Client: The target is an ester cyclase from Haloferacales, possibly just one domain of it: MFSNVCTFGALAMTATQNHQETVAETVNTAIMEAFNEGDPDRIDGVFTEDFVCHLTGGMSVEGSEGYKERIRGMRTAFPDFHKELAFFVTDGDEAAVQYRWSGTHDGEFMGVEPTGNRVESTSVALLRFEEGKLAEMWAYSDGQTVMQQLEGDA

The starting design is a 67-residue minibinder: MKFKPFYINLKDIEDKEYQQELISFVRKFFRLAKKGMTSEEFQEFKEELQKLFEKVYEAWKKKQEKK

The two are predicted to dock like this:
């Protein structure tokens, strides 16, 4: 009666096969929307209570509120900030991601007054999940390349 | 044409050599992060990860162009 091959291949993809991608994809989508729409509250409920984001130089950002401040800071400096996902790969409770982002320098950034310059850069993050939420992030970006673009002729 | 964001699960990478390379790299990073990463290790990690992502993207792009 039922054709196992046809029914299984078509319908199973939409109903039962998508769940293995949902945690990492859901978390990353919330982060991307929070940045791109300037709506930090999009990350509500996405992070663990003890979430930490490790930055270069031993700096860190703690908790959802700390991460929202990071989003607000970037949107202040680059009101048209736009982040695109280049790669997002997962392995169990861990993921690696590369973003490309761009923006126009229309607010103070790292002590530099607005220049009006267009900035483009890449960043990399590693993500560790616990029980369906993001527990740790290691975020790396090339701040020196960004600063060079702010100084004028790149 | 223009780059569209997408997710690549390691299971979806058809080239098993690239898949194993990415898995090994991600595991190496987490081992270093848990023990503390030196500035030199961080620079090497960033450069290696960027190169691996570029290789995976170019391979994926070529397959899309043949469809």
């Amino acid at each position: 009666m039922f054709s196992n091959v046809c029914t299984f291949g078509a319908l199973a993809m939409t109903a039962t096969q998508n769940h293995q991608e949902t945690v990492a994809e859901t978390v990353n989508t919330a982060i991307m929307e929070a940045f791109n729409e300037g709506d930090p509250d999009r990350i509500d409920g996405v992070f663990t209570e003890d979430f930490v984001c490790h930055l270069t130089g031993g700096m860190s950002v703690e908790g959802s509120e700390g991460y929202k401040e990071r989003i607000r800071g970037m949107r202040t400096a680059f009101p048209d900030f736009h982040k695109e996902l280049a790669f997002f790969v997962t392995d169990g409770d861990e993921a690696a991601v590369q973003y490309r982002w761009s923006g126009t320098h229309d607010g103070e950034f790292m002590g530099v007054e607005p220049t009006g310059n267009r900035v483009e850069s890449t960043s990399v993050a590693l993500l560790r999940f616990e029980e369906g939420k993001l527990a740790e992030m290691w975020a790396y970006s090339d701040g020196q390349t960004v600063m060079q673009q702010l100084e004028g002729d790149a | 044409m223009k780059f569209k964001p997408f997710y690549i699960n390691l299971k979806d990478i058809e080239d098993k050599e690239y898949q194993q390379e990415l898995i090994s790299f991600v595991r190496k990073f987490f081992r270093l992060a848990k023990k503390g990463m030196t500035s030199e290790e961080f620079q090497e990690f960033k450069e290696e990860l960027q190169k691996l992502f570029e290789k995976v993207y170019e391979a994926w792009k070529k397959k899309q162009e043949k469809k």

How does it sit on the target?

Consultant: The prediction cannot place it with confidence. All structures and effects on binding here are computed from a modelled interface, not measured.

Client: The first step is p.Ile23Lys, in the binder's first helix.

Consultant: Predicted affinity is higher, making this the current lead. The binder now has a credible pose, with Lys23 forming a salt bridge to the target's Asp91. Isoleucine offers no charge, so the new pairing plausibly helps fix the orientation.

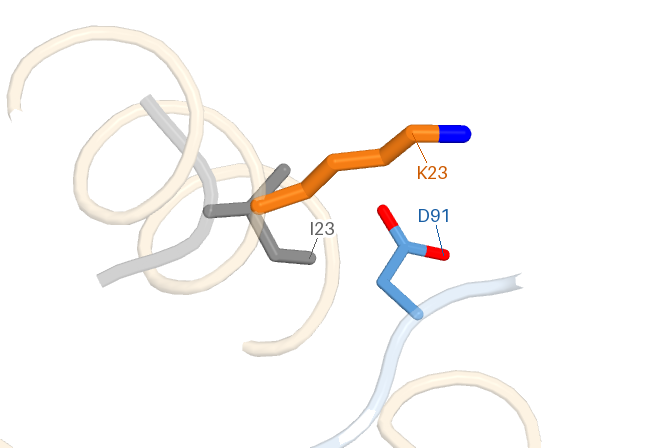
The p.Ile23Lys site beside target Asp91, with the old side chain gray, the new one orange and target residues blue. Dashes in these pictures mark polar contacts in a single prediction; the text counts only contacts that most of the models share.

Client: What about p.Phe53Met, in the second helix?

Consultant: Computed binding is about the same, so the lead stays. The pose shifts, but methionine rests on the target's Phe87 just as phenylalanine does. An aromatic ring seems unnecessary here.

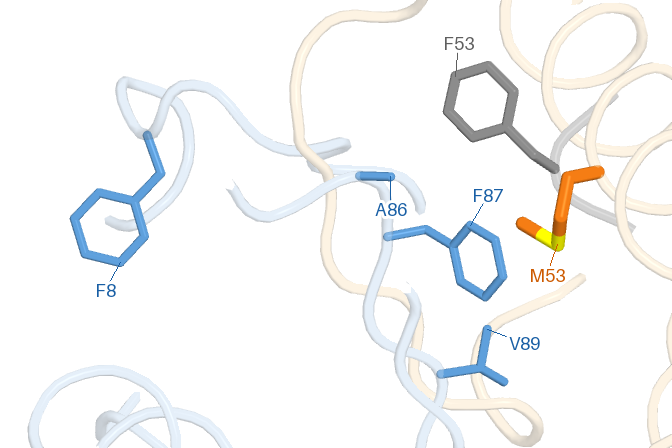
The p.Phe53Met site with target Ala86, Phe87 and Val89.

Client: And p.Asp12Asn, in a loop?

Consultant: That is expected to hurt, and is dropped. Binder Asp12 only grazes the target's Ala15, yet with neutral asparagine the pose becomes uncertain. The charge may matter, though so faint a contact doesn't explain why.

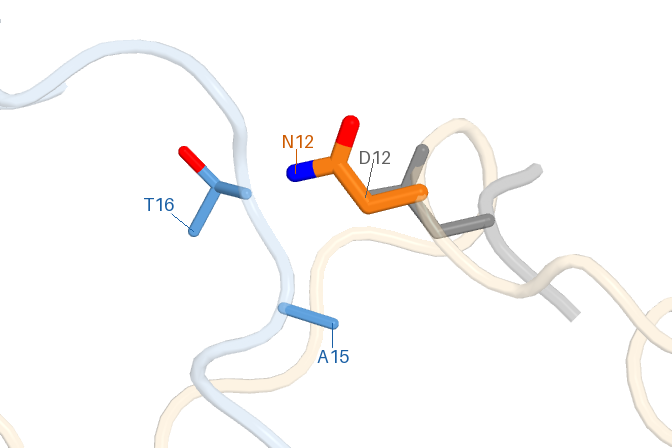
The p.Asp12Asn site with target Ala15 and Thr16.

Client: What does p.Ile8Val + p.Leu49Phe do?

Consultant: The pair is predicted to strengthen binding and becomes the lead. In the binder's strand, Val8 keeps isoleucine's backbone hydrogen bonds to target Phe88 and Thr90. In the second helix, Leu49 touches target Phe87 and Val124, while the larger Phe49 also reaches Ala96, Val97 and Gln98. Fuller coverage of the sheet may help, but this step cannot separate the changes.

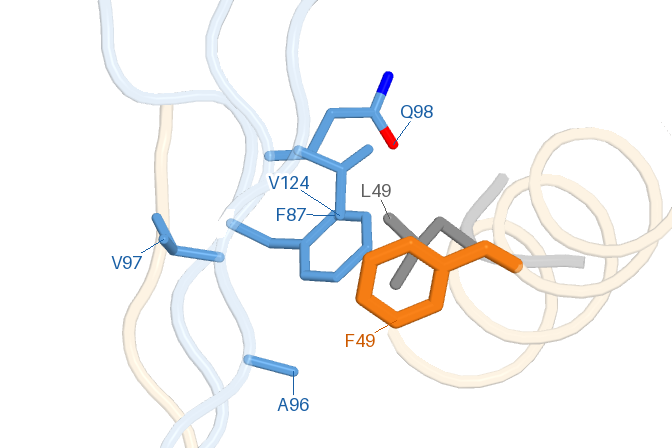
The p.Leu49Phe site with target Phe87, Ala96, Val97, Gln98 and Val124.

Client: How does p.Asn9Lys fare, in the strand?

Consultant: Computed binding goes down sharply, so Asn9 stays. Asparagine brushes target Thr22 and Thr90, lysine only Thr90. The pose shifts and the bridge from binder Lys23 to target Asp91 disappears, which may matter more than the local difference.

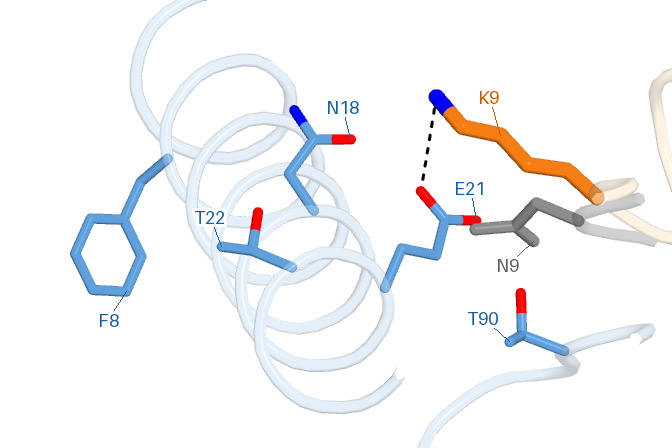
The p.Asn9Lys site with target Asn18, Glu21, Thr22 and Thr90.

Client: What about reversing a loop charge with p.Glu14Lys?

Consultant: Predicted affinity is lower, and the lead is unchanged. Neither side chain touches the target consistently, so any effect is probably indirect. Again the binder moves and its Lys23 loses target Asp91.

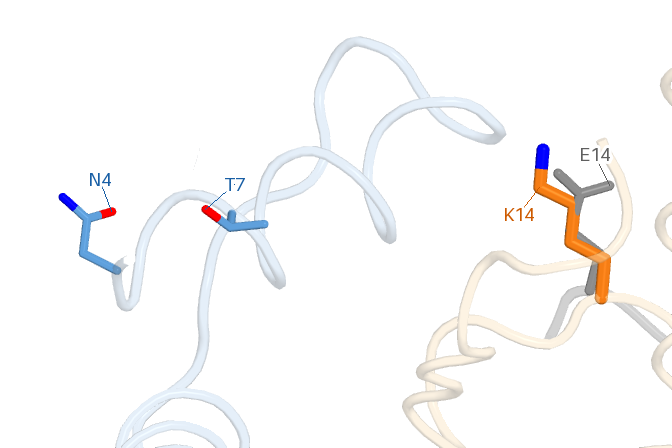
The p.Glu14Lys site with target Asn4 and Thr7.

Client: And p.Phe42Pro, in the second helix?

Consultant: It is predicted to weaken binding greatly and is discarded. Binder Phe42 spreads across target Val124, Tyr140, Ser141 and Asp142, whereas proline reaches only Tyr140. Proline also lacks a backbone amide hydrogen, so helix distortion could add to the cost.

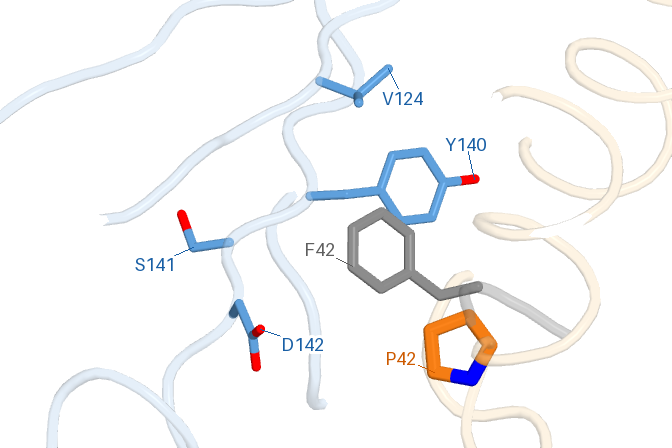
The p.Phe42Pro site with target Val124, Tyr140, Ser141 and Asp142.

Client: What comes of p.Phe29Met, in the first helix?

Consultant: This is expected to help, and it is carried forward. Both side chains lie against the target's Leu126, but the pose adjusts and binder Phe45 gains contact with target Tyr140. Flexible methionine may let the helices settle more comfortably.

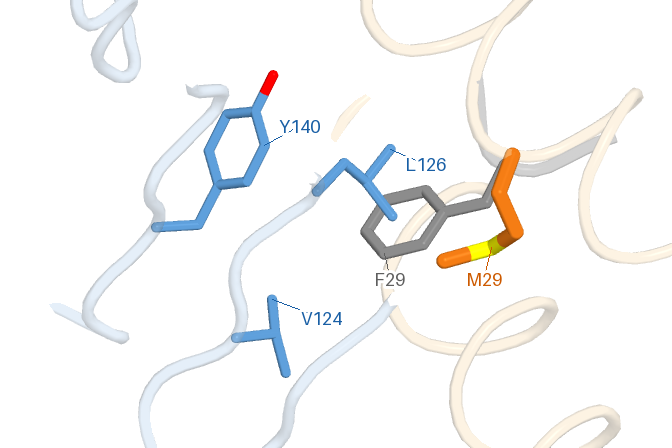
The p.Phe29Met site with target Val124, Leu126 and Tyr140.

Client: How about p.Phe6Tyr + p.Phe53Trp?

Consultant: Predicted affinity is much lower, so neither is kept. Both binder positions still touch target Phe87. Tyr6 keeps the backbone hydrogen bond to target Phe88 but loses the one to Ala86, merely packing there instead. The added hydroxyl or the bulkier tryptophan could be disturbing the strand pairing; we can't tell which.

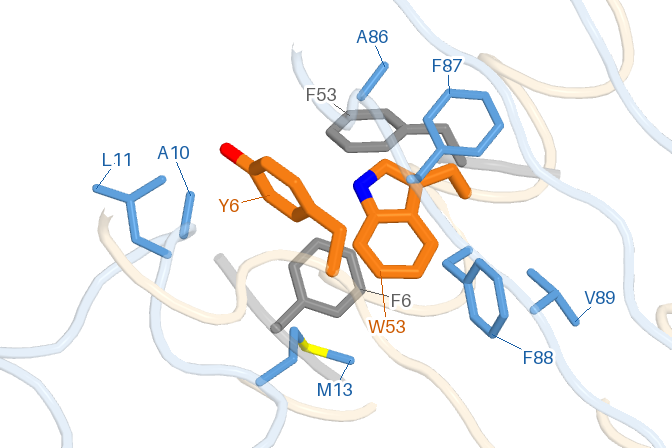
The p.Phe6Tyr + p.Phe53Trp sites with target Ala86, Phe87, Phe88 and Val89, the old binder laid onto the new pose.

Client: And p.Leu10Met + p.Phe53Met?

Consultant: Computed binding goes up, giving a new lead. Just past the strand, binder Met10 retains leucine's packing on target Val89 and Asp91 and its backbone bond to Thr90. Met53 adds Val89 to its Phe87 contact, and binder Val8 and Leu22 also close in on Val89. Met53 alone was neutral, which hints at Met10 or the combination, but that was in an earlier lead.

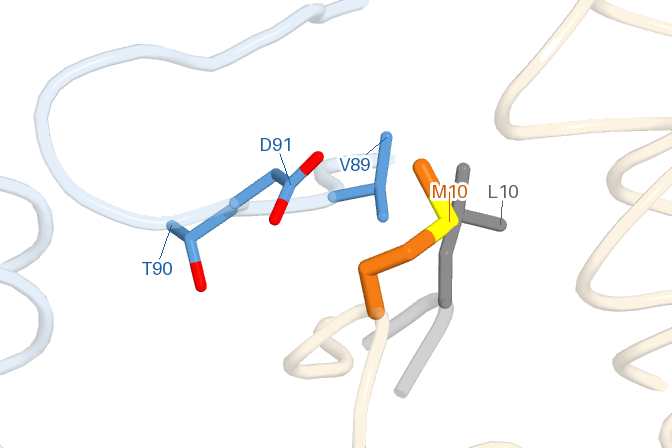
The p.Leu10Met site with target Val89, Thr90 and Asp91.

Client: What happens with p.Met10Leu + p.Val26Thr?

Consultant: Together they are expected to hurt badly, and the lead stands. Binder Leu10 keeps target Thr90 and Asp91 but now misses Val89. In the first helix, Val26 rests on target Ala96, while the similarly sized but polar threonine makes no lasting contact. Either lost hydrophobic contact could be responsible.

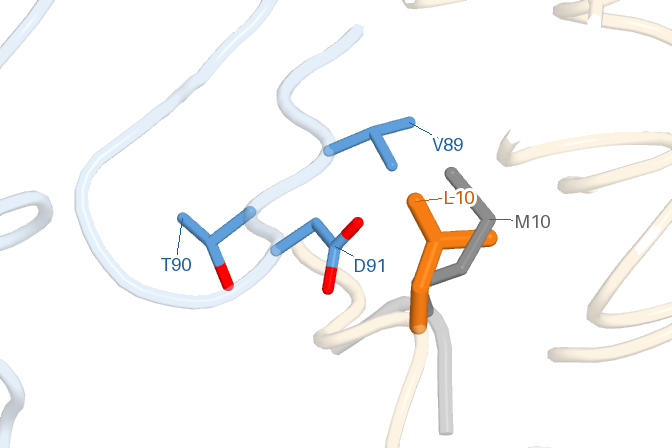
The p.Met10Leu site with target Val89, Thr90 and Asp91.

Client: And p.Met10Phe on its own?

Consultant: Computed binding falls steeply, so Met10 remains. Phenylalanine likewise holds target Thr90 and Asp91 while losing Val89. In this lead, an unbranched chain seems to fit where a rigid ring does not.

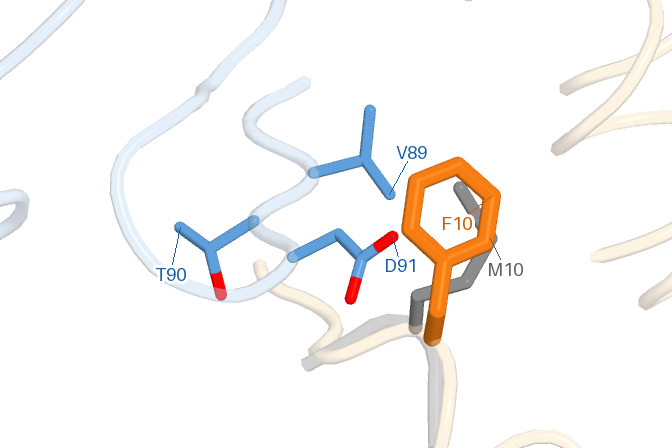
The p.Met10Phe site with target Val89, Thr90 and Asp91.

Client: What about p.Gln50Leu, in the second helix?

Consultant: A large drop in affinity is predicted, and the change is set aside. Binder Gln50 hydrogen-bonds to target Gln98. Leucine still touches that residue but cannot make the bond, and the pose shifts. This spot appears to need a polar partner.

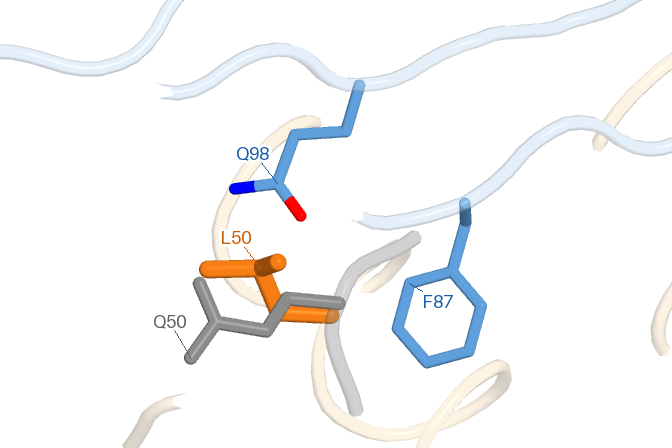
The p.Gln50Leu site with target Phe87 and Gln98.

Client: How does p.Phe30Trp do, in the first helix?

Consultant: It is predicted to weaken binding severely, so Phe30 stays. Both rings touch target Glu94, Leu126, Leu127 and Trp138. However, binder Leu22 loses target Val89, and the Lys23 salt bridge breaks. The extra bulk may nudge that helix away.

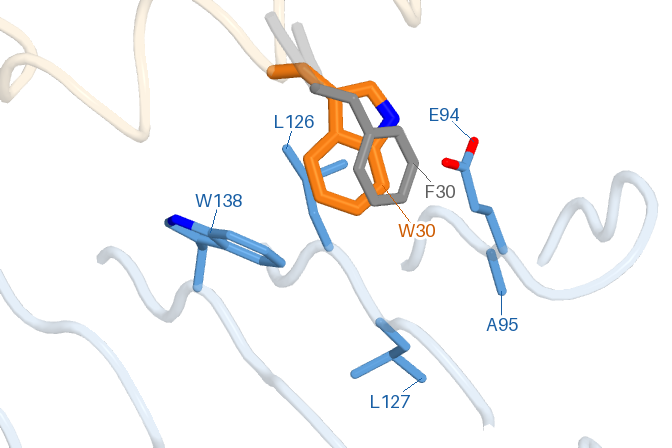
The p.Phe30Trp site with target Glu94, Leu126, Leu127 and Trp138.

Client: What does p.Asn9Lys do in the current lead?

Consultant: Here predicted affinity is higher, and it takes the lead. Binder Asn9 lies against target Thr16, whereas lysine only skims Asn18, Thr22 and Thr90. Those contacts don't explain the gain. Unlike before, the pose holds and the Lys23 bridge survives, suggesting that the effect depends on the surrounding sequence.

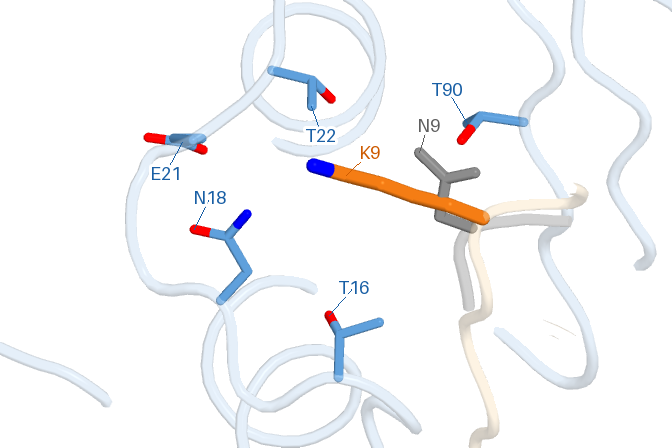
The p.Asn9Lys site with target Thr16, Asn18, Glu21, Thr22 and Thr90.

Client: And p.Phe49Leu?

Consultant: Computed binding goes down, so Phe49 is retained. Its ring covers target Phe87, Val89, Ala96, Val97 and Gln98, while leucine scarcely reaches Val124 as the pose shifts. This isolates position 49 and supports the idea that the large ring earns its place.

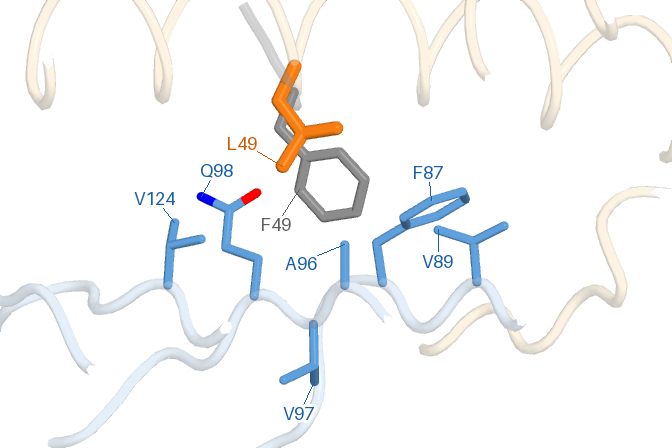
The p.Phe49Leu site with target Phe87, Val89, Ala96, Val97, Gln98 and Val124.

Client: Which design is best overall?

Consultant: The one carrying p.Ile8Val + p.Asn9Lys + p.Leu10Met + p.Ile23Lys + p.Phe29Met + p.Leu49Phe + p.Phe53Met. It has a confident pose and far higher predicted affinity than the start. Its sequence is: MKFKPFYVKMKDIEDKEYQQELKSFVRKMFRLAKKGMTSEEFQEFKEEFQKLMEKVYEAWKKKQEKK

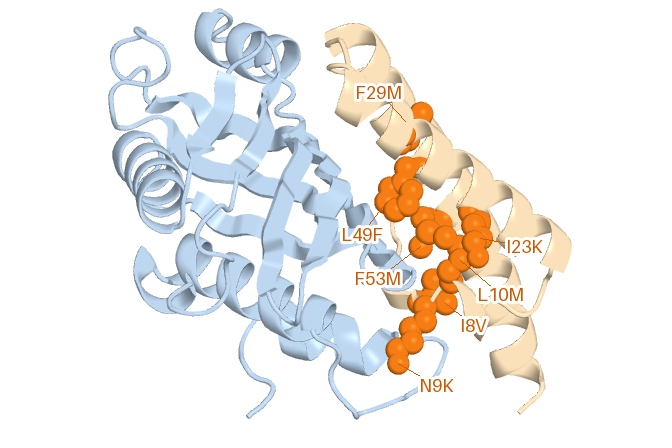
The final complex, with the target pale blue, the binder pale orange and side chains differing from the start as orange spheres.

Client: So what does this target want from a binder?

Consultant: The predictions favor a strand that pairs with the target's sheet, binder residues 6, 8 and 10 bonding through their backbones to target Ala86, Phe88 and Thr90. Two helices then cover the mostly hydrophobic face.

On the binder, they favor large aromatics at 42 and 49, phenylalanine at 30, flexible methionine at 10 and 29, and methionine or phenylalanine at 53. Two polar anchors complete the fit: Lys23 for target Asp91 and Gln50 for target Gln98. Lys9 is favored only in the later setting.

They argue against proline at 42, leucine at 49 or 50, bulkier rings at 10 or 30, and removing the negative charge at 12 or reversing it at 14. Tyr6 with Trp53, and Leu10 with Thr26, are disfavored as pairs, with the individual blame unresolved.